The surface our binder covers is a stretch of helices on a hemerythrin-like domain-containing protein from Rhodospirillales, where leucine and valine side chains lie among charged and polar ones. The binder is a three-helix miniprotein of 67 residues.

Here is the target: MASKTTGTQADIFARIKTDHDTIRSLLGQAEKANGSGRAVFEELQRELWAHSKVEEGVFYASLKKAKEAKSETIEGLNEHHLINGLLDELNAMKTSDSGWKEKLQVLGELVRHHLDEEEEELFEEARDVLDDSRAAELGSAYADRKQHMMAGLAPL

And here is the starting binder: NDRPLTPEEERLLEEAKADPERHAREMAARVEDPELREEALAMLLEVIEGMSPAEQRRLIREVRARR

Here is the predicted structure of the unmutated complex.
Amino acid sequence: MASKTTGTQADIFARIKTDHDTIRSLLGQAEKANGSGRAVFEELQRELWAHSKVEEGVFYASLKKAKEAKSETIEGLNEHHLINGLLDELNAMKTSDSGWKEKLQVLGELVRHHLDEEEEELFEEARDVLDDSRAAELGSAYADRKQHMMAGLAPL
Amino acid sequence: NDRPLTPEEERLLEEAKADPERHAREMAARVEDPELREEALAMLLEVIEGMSPAEQRRLIREVRARR
């Protein structure tokens, strides 16, 4: 009897969605941390940065030959740059600083919109370009690179 | 490299900033609260003005590639 399940290997879409859900959870935790959210914010920044770089190098790179998907990935690159810049601005503040909560709320709204648009629009374009086999290969590459990237960003 | 931009590169950089500034305005416009929307735009524009030399050169390369 075959012991392996062919439907259990996560493809690129499932891997990215998992990271997006982790980021949403960390955002929620940071927003609820009442002046003691430094560690959660630092984990959010590490996760977002690593996710964005792996996504660019694996997922966006795989779409560069498809004209419509390529346009979406260029917008994604610009949004990653802006979001990571906001993370740096917040990282330079203390969580007790005046305005921290409002700036974190801005970050959260922008990040959630970015993640939602990728899941709603870019994934649709990508599924037109990537067949199941390719999506599975990219999922494995994504997981390997994400693990490597996170190991290089050692937690506090 | 960190060498200063040439005058031509500075002109190209100003042209190149139009794209990320357009994205920043579009992103900020999606913030529901009007007061947070103004804050979001200010924060995003500051990110663009504070770009590293490496990011500045990337934008210049993109403008040159379109010509």

Every structure and binding outcome we discuss is a computed prediction, with no affinity measurement behind it. Each design makes substitutions in the best binder so far, which we call the reference.

## Design 1: positions 20, 27 and 32

We begin with p.Pro20Val, p.Met27Asn and p.Glu32Asn. In the binder's first helix, Pro20 has no consistent partner, while Met27 rests against target Glu79, Leu82 and Leu110. Loop residue Glu32 grazes target Glu109. If these substitutions are made, the binder is predicted to bind much worse. No reliable complex emerges. Polar asparagine may suit those leucines poorly, but we cannot separate the changes.

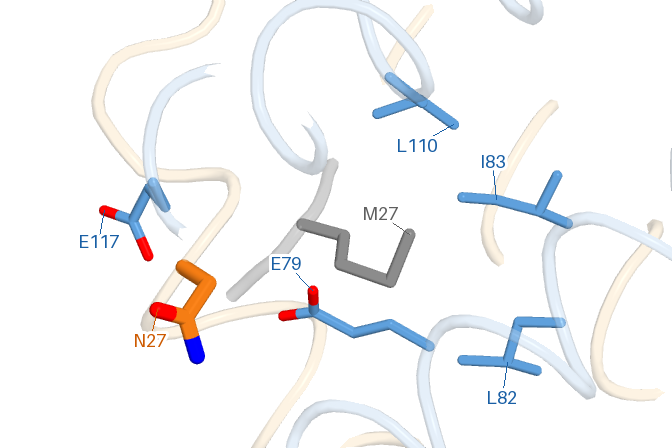
Here p.Met27Asn is overlaid on the reference pose near Glu79, Leu82 and Leu110, with the old side chain gray, the new one orange and target residues blue. Only one of the repeated predictions is pictured each time, with dashes for its possible hydrogen bonds; the text counts only contacts that most of the models share.

## Design 2: position 27

Now p.Met27Tyr alone replaces that methionine beside the target's leucines. With the reference as baseline, it sharply lowers predicted affinity. The binder's placement becomes uncertain; perhaps tyrosine's hydroxyl is hard to accommodate here.

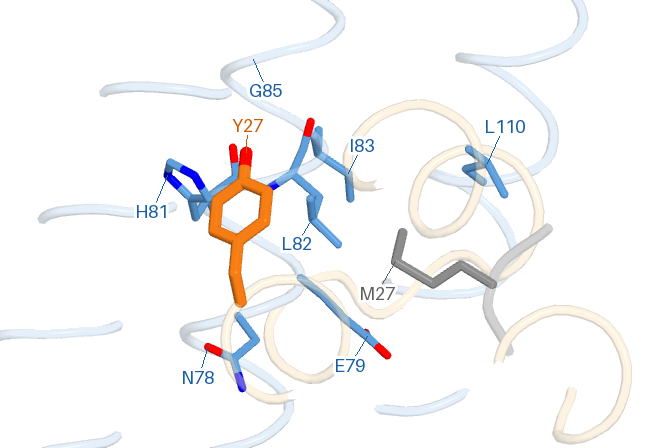
We overlay p.Met27Tyr on the reference pose near target Glu79, Leu82 and Leu110.

## Design 3: position 44

In helix two, p.Leu44Val shortens a side chain touching target Leu82, Leu86 and Leu110. For this binder, it greatly hinders modelled binding. We get no dependable structure, but valine plausibly falls short of this hydrophobic patch.

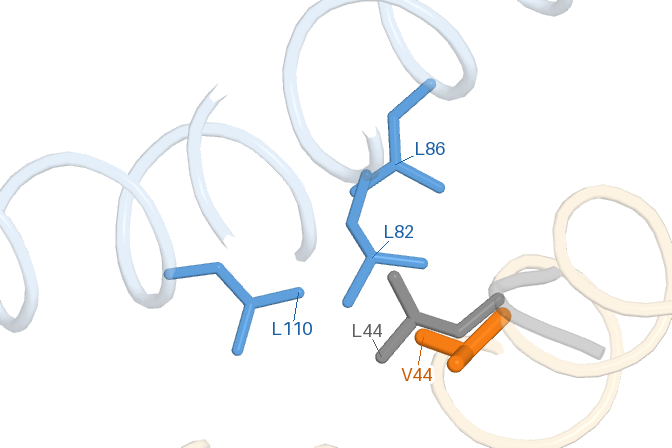
This is p.Leu44Val beside target Leu82, Leu86 and Leu110.

## Design 4: positions 27, 31 and 43

Next, p.Met27Asn returns with p.Val31Tyr and p.Met43Val. Like Met27, the loop's Val31 touches target Leu110; Met43, in helix two, meets target Leu86, Lys103 and Val106. The predicted effect on binding is a large reduction. No convincing arrangement appears, possibly because several hydrophobic contacts are disturbed together.

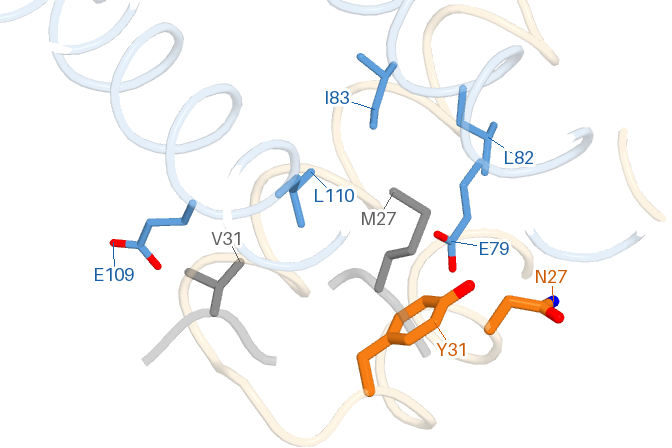
Both p.Met27Asn and p.Val31Tyr are overlaid on the reference pose near target Leu82, Glu109 and Leu110.

## Design 5: position 30

With p.Arg30Glu, we reverse a first-helix charge that forms a salt bridge with target Glu79, on a side chain lying against target His113. According to the structural model, binding decreases steeply. The complex is poorly defined, and repulsion from the target's glutamates is a likely cause.

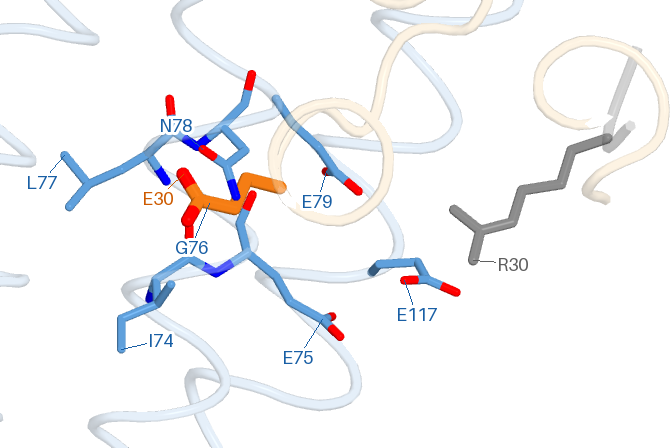
Here p.Arg30Glu is overlaid on the reference pose near target Glu75, Glu79 and Glu117.

## Design 6: positions 23, 27 and 31

Consider p.His23Ser, p.Met27Phe and p.Val31Ile. His23, in helix one, leans on target Glu75 and Asn78, while Met27 and Val31 share target Leu110. If all three are made, the binder is expected to bind much better, and this becomes the reference.

Ser23 hydrogen-bonds to Glu75 and Asn78. Phe27 lies against target Glu109, Leu110 and His113, and Ile31 just brushes Glu109. Elsewhere, binder Met51 and Glu55 gain a contact and a hydrogen bond, respectively, with target His81, while the salt bridges from binder Arg30 to target Glu79 and binder Glu39 to target Lys103 disappear. A small polar group beside polar partners and a nonpolar ring beside leucine make chemical sense, but no single substitution can take the credit.

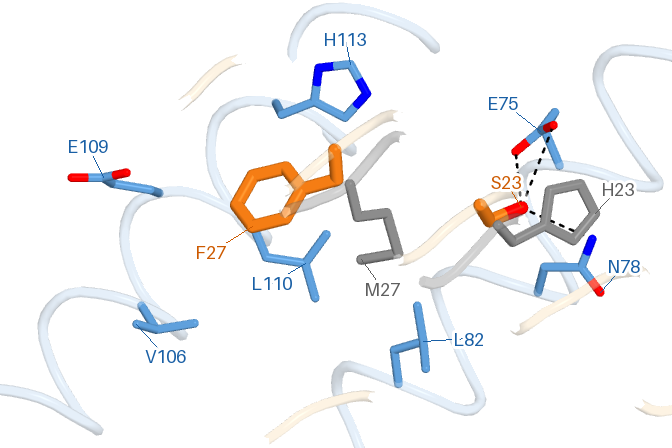
We see p.Met27Phe and p.His23Ser with target Glu75, Asn78, Glu109, Leu110 and His113.

## Design 7: position 59

In helix three, p.Leu59Ile reshapes a side chain touching target His81. Against our new baseline, it lowers predicted affinity substantially. Ile59 keeps no steady contact, and binder Glu55 and Glu62 lose their hydrogen bonds to His81. Branching nearer the backbone may unsettle the fit around that histidine.

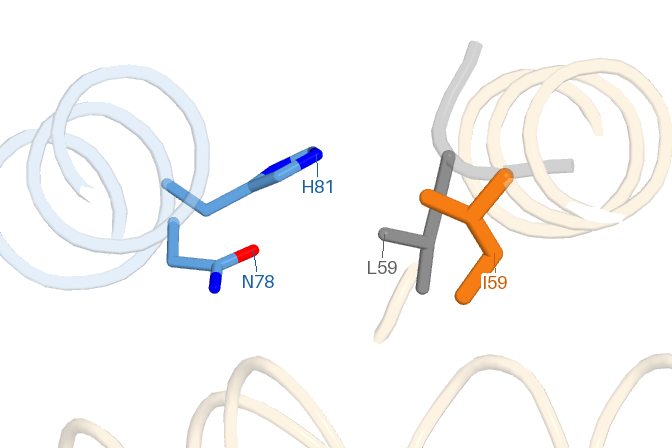
This is p.Leu59Ile near target Asn78 and His81.

## Design 8: positions 19, 31 and 62

Here we combine p.Asp19Val, p.Ile31Pro and p.Glu62Asp. Asp19, in helix one, has a backbone hydrogen bond with target Asn78, and Ile31 skims target Glu109. Glu62, in helix three, touches target Leu77 and hydrogen-bonds to His81. For this binder, the combination severely hinders predicted binding. No trustworthy complex results. Aspartate may be too short to reach His81, though either companion could be responsible.

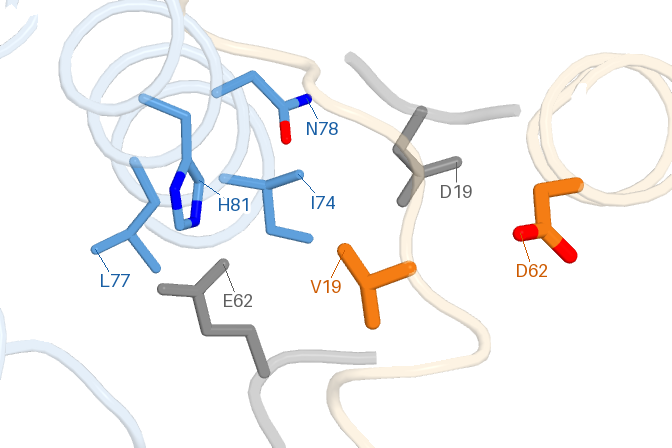
Both p.Glu62Asp and p.Asp19Val are overlaid on the reference pose near target Leu77, Asn78 and His81.

## Design 9: position 62

On its own, p.Glu62Pro replaces that partner of target Leu77 and His81. The computed effect on binding is a large reduction. The binder finds no clear position. Proline cannot supply glutamate's hydrogen bond and probably distorts the helix too.

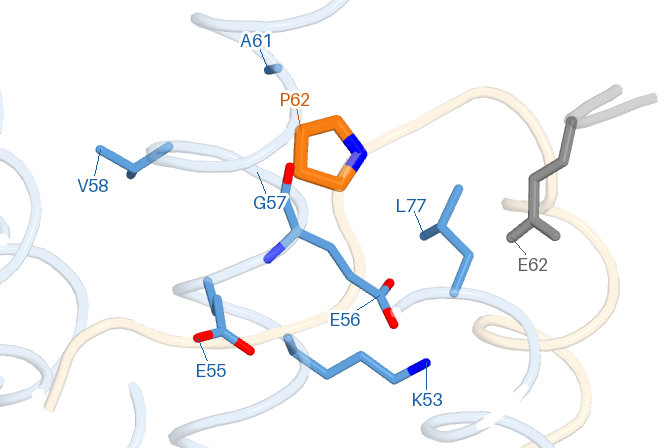
Here p.Glu62Pro is overlaid on the reference pose near target Lys53, Glu56 and Leu77.

## Design 10: positions 51, 62 and 66

Now take p.Met51Asn, p.Glu62Leu and p.Arg66Ile. Loop residue Met51 joins Glu62 at target His81, and Arg66, ending helix three, touches target Ile74. According to the model, binding decreases markedly. The docking is unreliable, so we can only suspect that altering both histidine partners contributes.

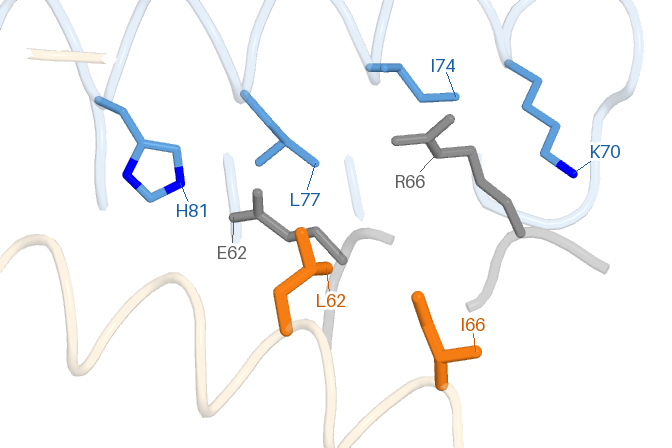
Both p.Arg66Ile and p.Glu62Leu are overlaid on the reference pose near target Ile74, Leu77 and His81.

## Design 11: positions 23, 27 and 43

Next come p.Ser23Arg, p.Phe27Leu and p.Met43Phe. Ser23 bonds to target Glu75 and Asn78, Phe27 covers target Glu109, Leu110 and His113, and Met43 now meets target Glu102, Lys103 and Val106. If these are made, the binder should bind far worse, by prediction.

Arg23 gains salt bridges to target Glu75, Glu79 and Glu117. Yet Leu27 loses Glu109, Phe43 loses Glu102, and the hydrogen bonds from binder Glu55 and Glu62 to target His81 vanish. The new charge pairs apparently cannot offset these losses.

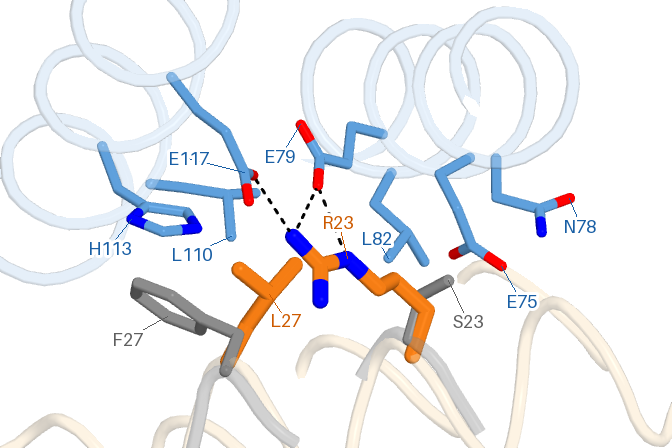
We see p.Ser23Arg and p.Phe27Leu with target Glu75, Glu79, Leu110, His113 and Glu117.

## Design 12: positions 36, 48 and 66

This design combines p.Leu36Thr, p.Ile48Thr and p.Arg66Glu. In helix two, Leu36 touches target Gln105 and Ile48 touches target Leu82; Arg66 lies against target Ile74. Relative to the reference, predicted affinity falls a long way. No credible complex forms. Smaller, more polar threonines may weaken packing, but the charge reversal could matter too.

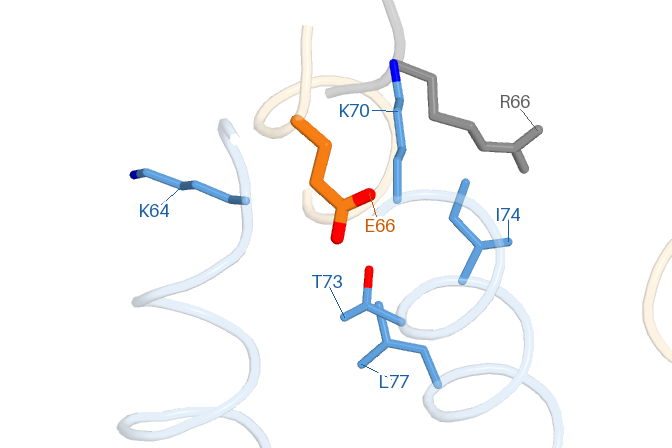
Here p.Arg66Glu is overlaid on the reference pose near target Lys70 and Ile74.

## Design 13: position 44

With p.Leu44Tyr, we enlarge a side chain now seated on target Leu82 and Leu86. For this binder, that strongly hinders predicted binding. The binder docks differently, with Tyr44 touching and hydrogen-bonding to target His81. Taken with valine, this suggests the patch prefers leucine's size and shape.

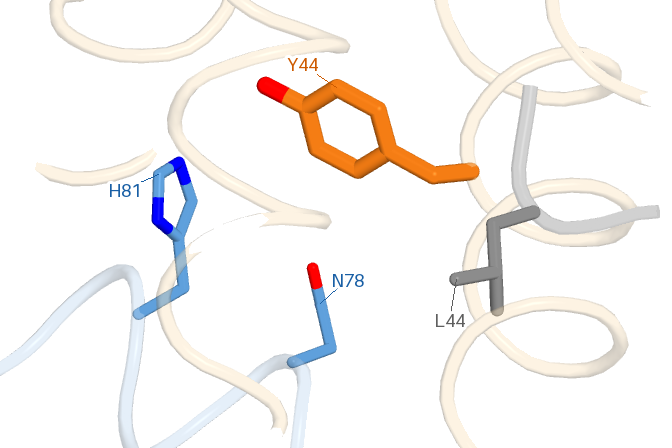
We see p.Leu44Tyr near target Asn78 and His81, with the old binder overlaid on the new pose.

## Design 14: position 62

Next, p.Glu62Phe puts a ring where glutamate meets target Leu77 and His81. The effect on modelled binding is a steep reduction. Phe62 keeps Leu77 but loses His81, as does binder Leu59, and binder Glu55 loses its hydrogen bond there. Hydrophobic contact alone seems insufficient.

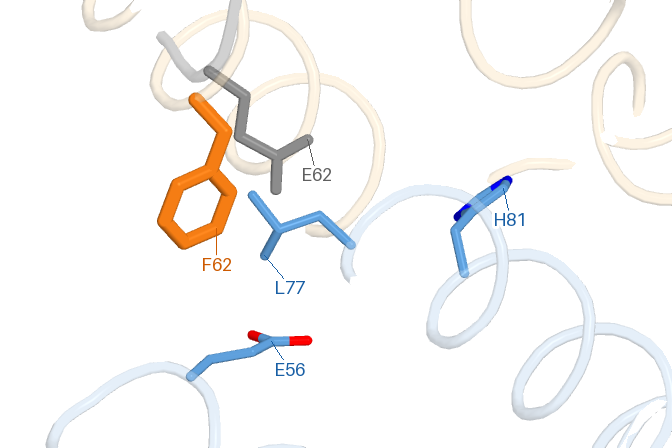
This is p.Glu62Phe with target Glu56, Leu77 and His81.

## Design 15: position 47

In helix two, p.Val47Gln replaces a side chain nestled against target Leu82, Gly85 and Leu86. According to the model, binding decreases greatly. Gln47 hydrogen-bonds to the Leu82 backbone but leaves Leu86, and binder Glu55, Leu59 and Glu62 lose interactions with target His81. Glycine leaves room for close approach, which a compact nonpolar side chain probably suits better.

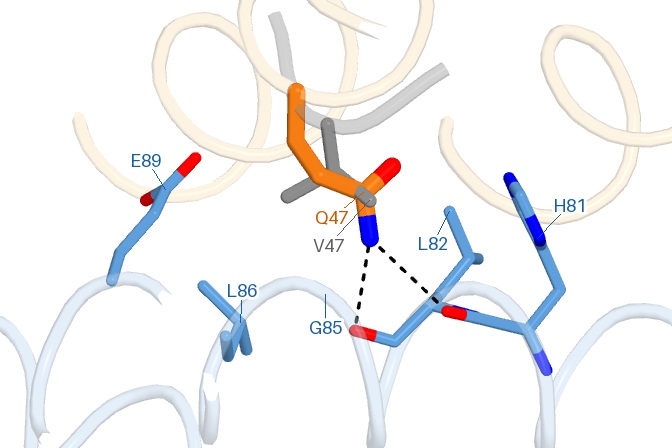
This is p.Val47Gln with target Leu82, Gly85 and Leu86.

## Design 16: position 62

With p.Glu62Ser, we shorten the partner of target Leu77 and His81 while keeping it polar. If this is made, the binder is expected to bind much worse. Ser62 scarcely reaches Leu77 and misses His81, where binder Glu55 and Leu59 again lose interactions. Every replacement here fits a need for both glutamate's reach and its hydrogen bonding.

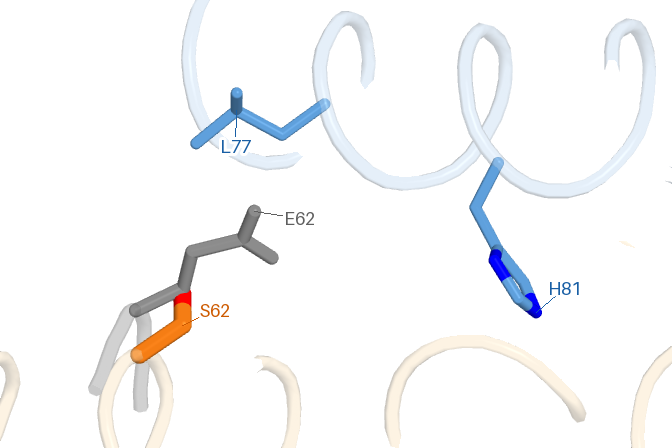
This is p.Glu62Ser with target Leu77 and His81.

## Design 17: position 23

Now p.Ser23Asp adds charge where serine bonds to target Glu75 and Asn78. With the reference as baseline, it lowers computed affinity considerably. Asp23 keeps a bond to Asn78 but sits near negative Glu75, and binder Leu59 and Glu62 lose target His81. Repulsion may be shifting the binder.

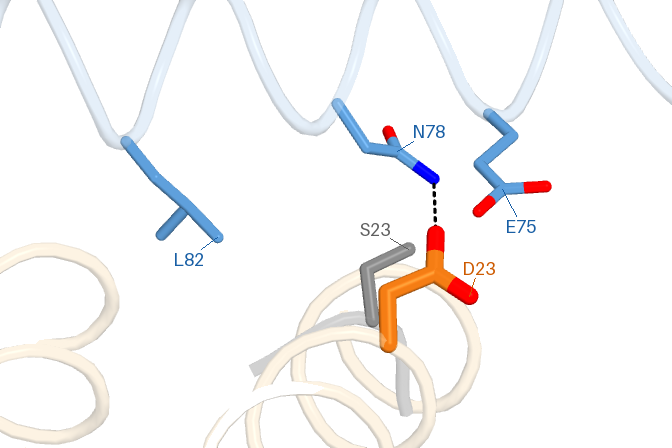
This is p.Ser23Asp with target Glu75, Asn78 and Leu82.

## Design 18: position 20

In helix one, p.Pro20Leu replaces a residue that only grazes target Asn78 and Leu82. For this binder, it helps predicted binding, and we carry it forward. Leu20 settles against both residues, and binder Asp19 gains a hydrogen bond to Asn78. The longer side chain probably fills space that proline leaves open.

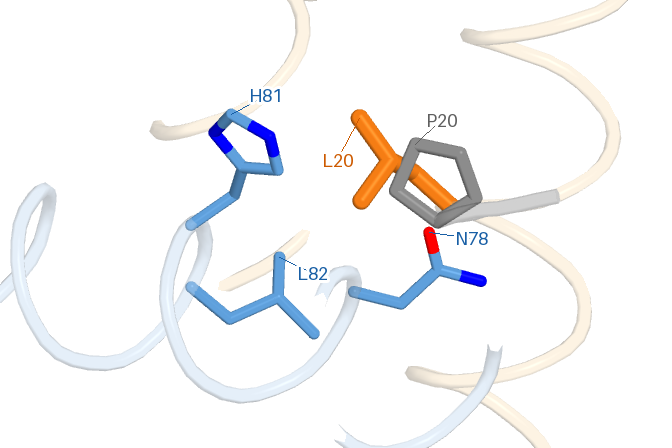
This is p.Pro20Leu with target Asn78, His81 and Leu82.

## What this target wants

Our best design carries p.Pro20Leu, p.His23Ser, p.Met27Phe and p.Val31Ile. It is predicted to bind far better than the starting binder, through a confidently modelled interface.

Its sequence is: NDRPLTPEEERLLEEAKADLERSAREFAARIEDPELREEALAMLLEVIEGMSPAEQRRLIREVRARR

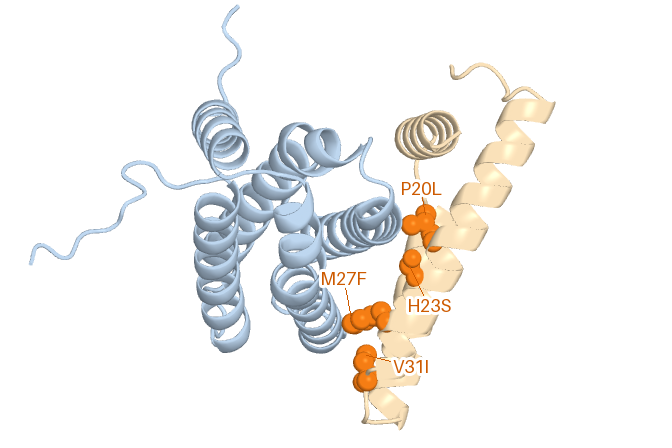
The whole final complex shows the target in pale blue, the binder in pale orange and the changed side chains as orange spheres.

The predictions favor a hydrophobic center, with binder Leu20, Leu44, Val47 and Ile48 covering target Leu82, and Leu44 and Val47 also reaching Leu86. Binder Phe27 meets target Leu110 and His113, though its benefit is never isolated.

Around that center, they favor a small, neutral hydrogen-bonding residue at binder position 23, facing target Glu75 and Asn78, and arginine at 30, which ends up paired with target Glu117. At target His81, they favor keeping binder Leu59 and the long, hydrogen-bonding Glu62.

They argue against acidic side chains at binder positions 23 and 30, tyrosine at 27, resizing Leu44, a long polar residue at 47 and proline at 62. Above all, they disfavor gaining a salt bridge or hydrogen bond in one place while loosening the hold on target His81.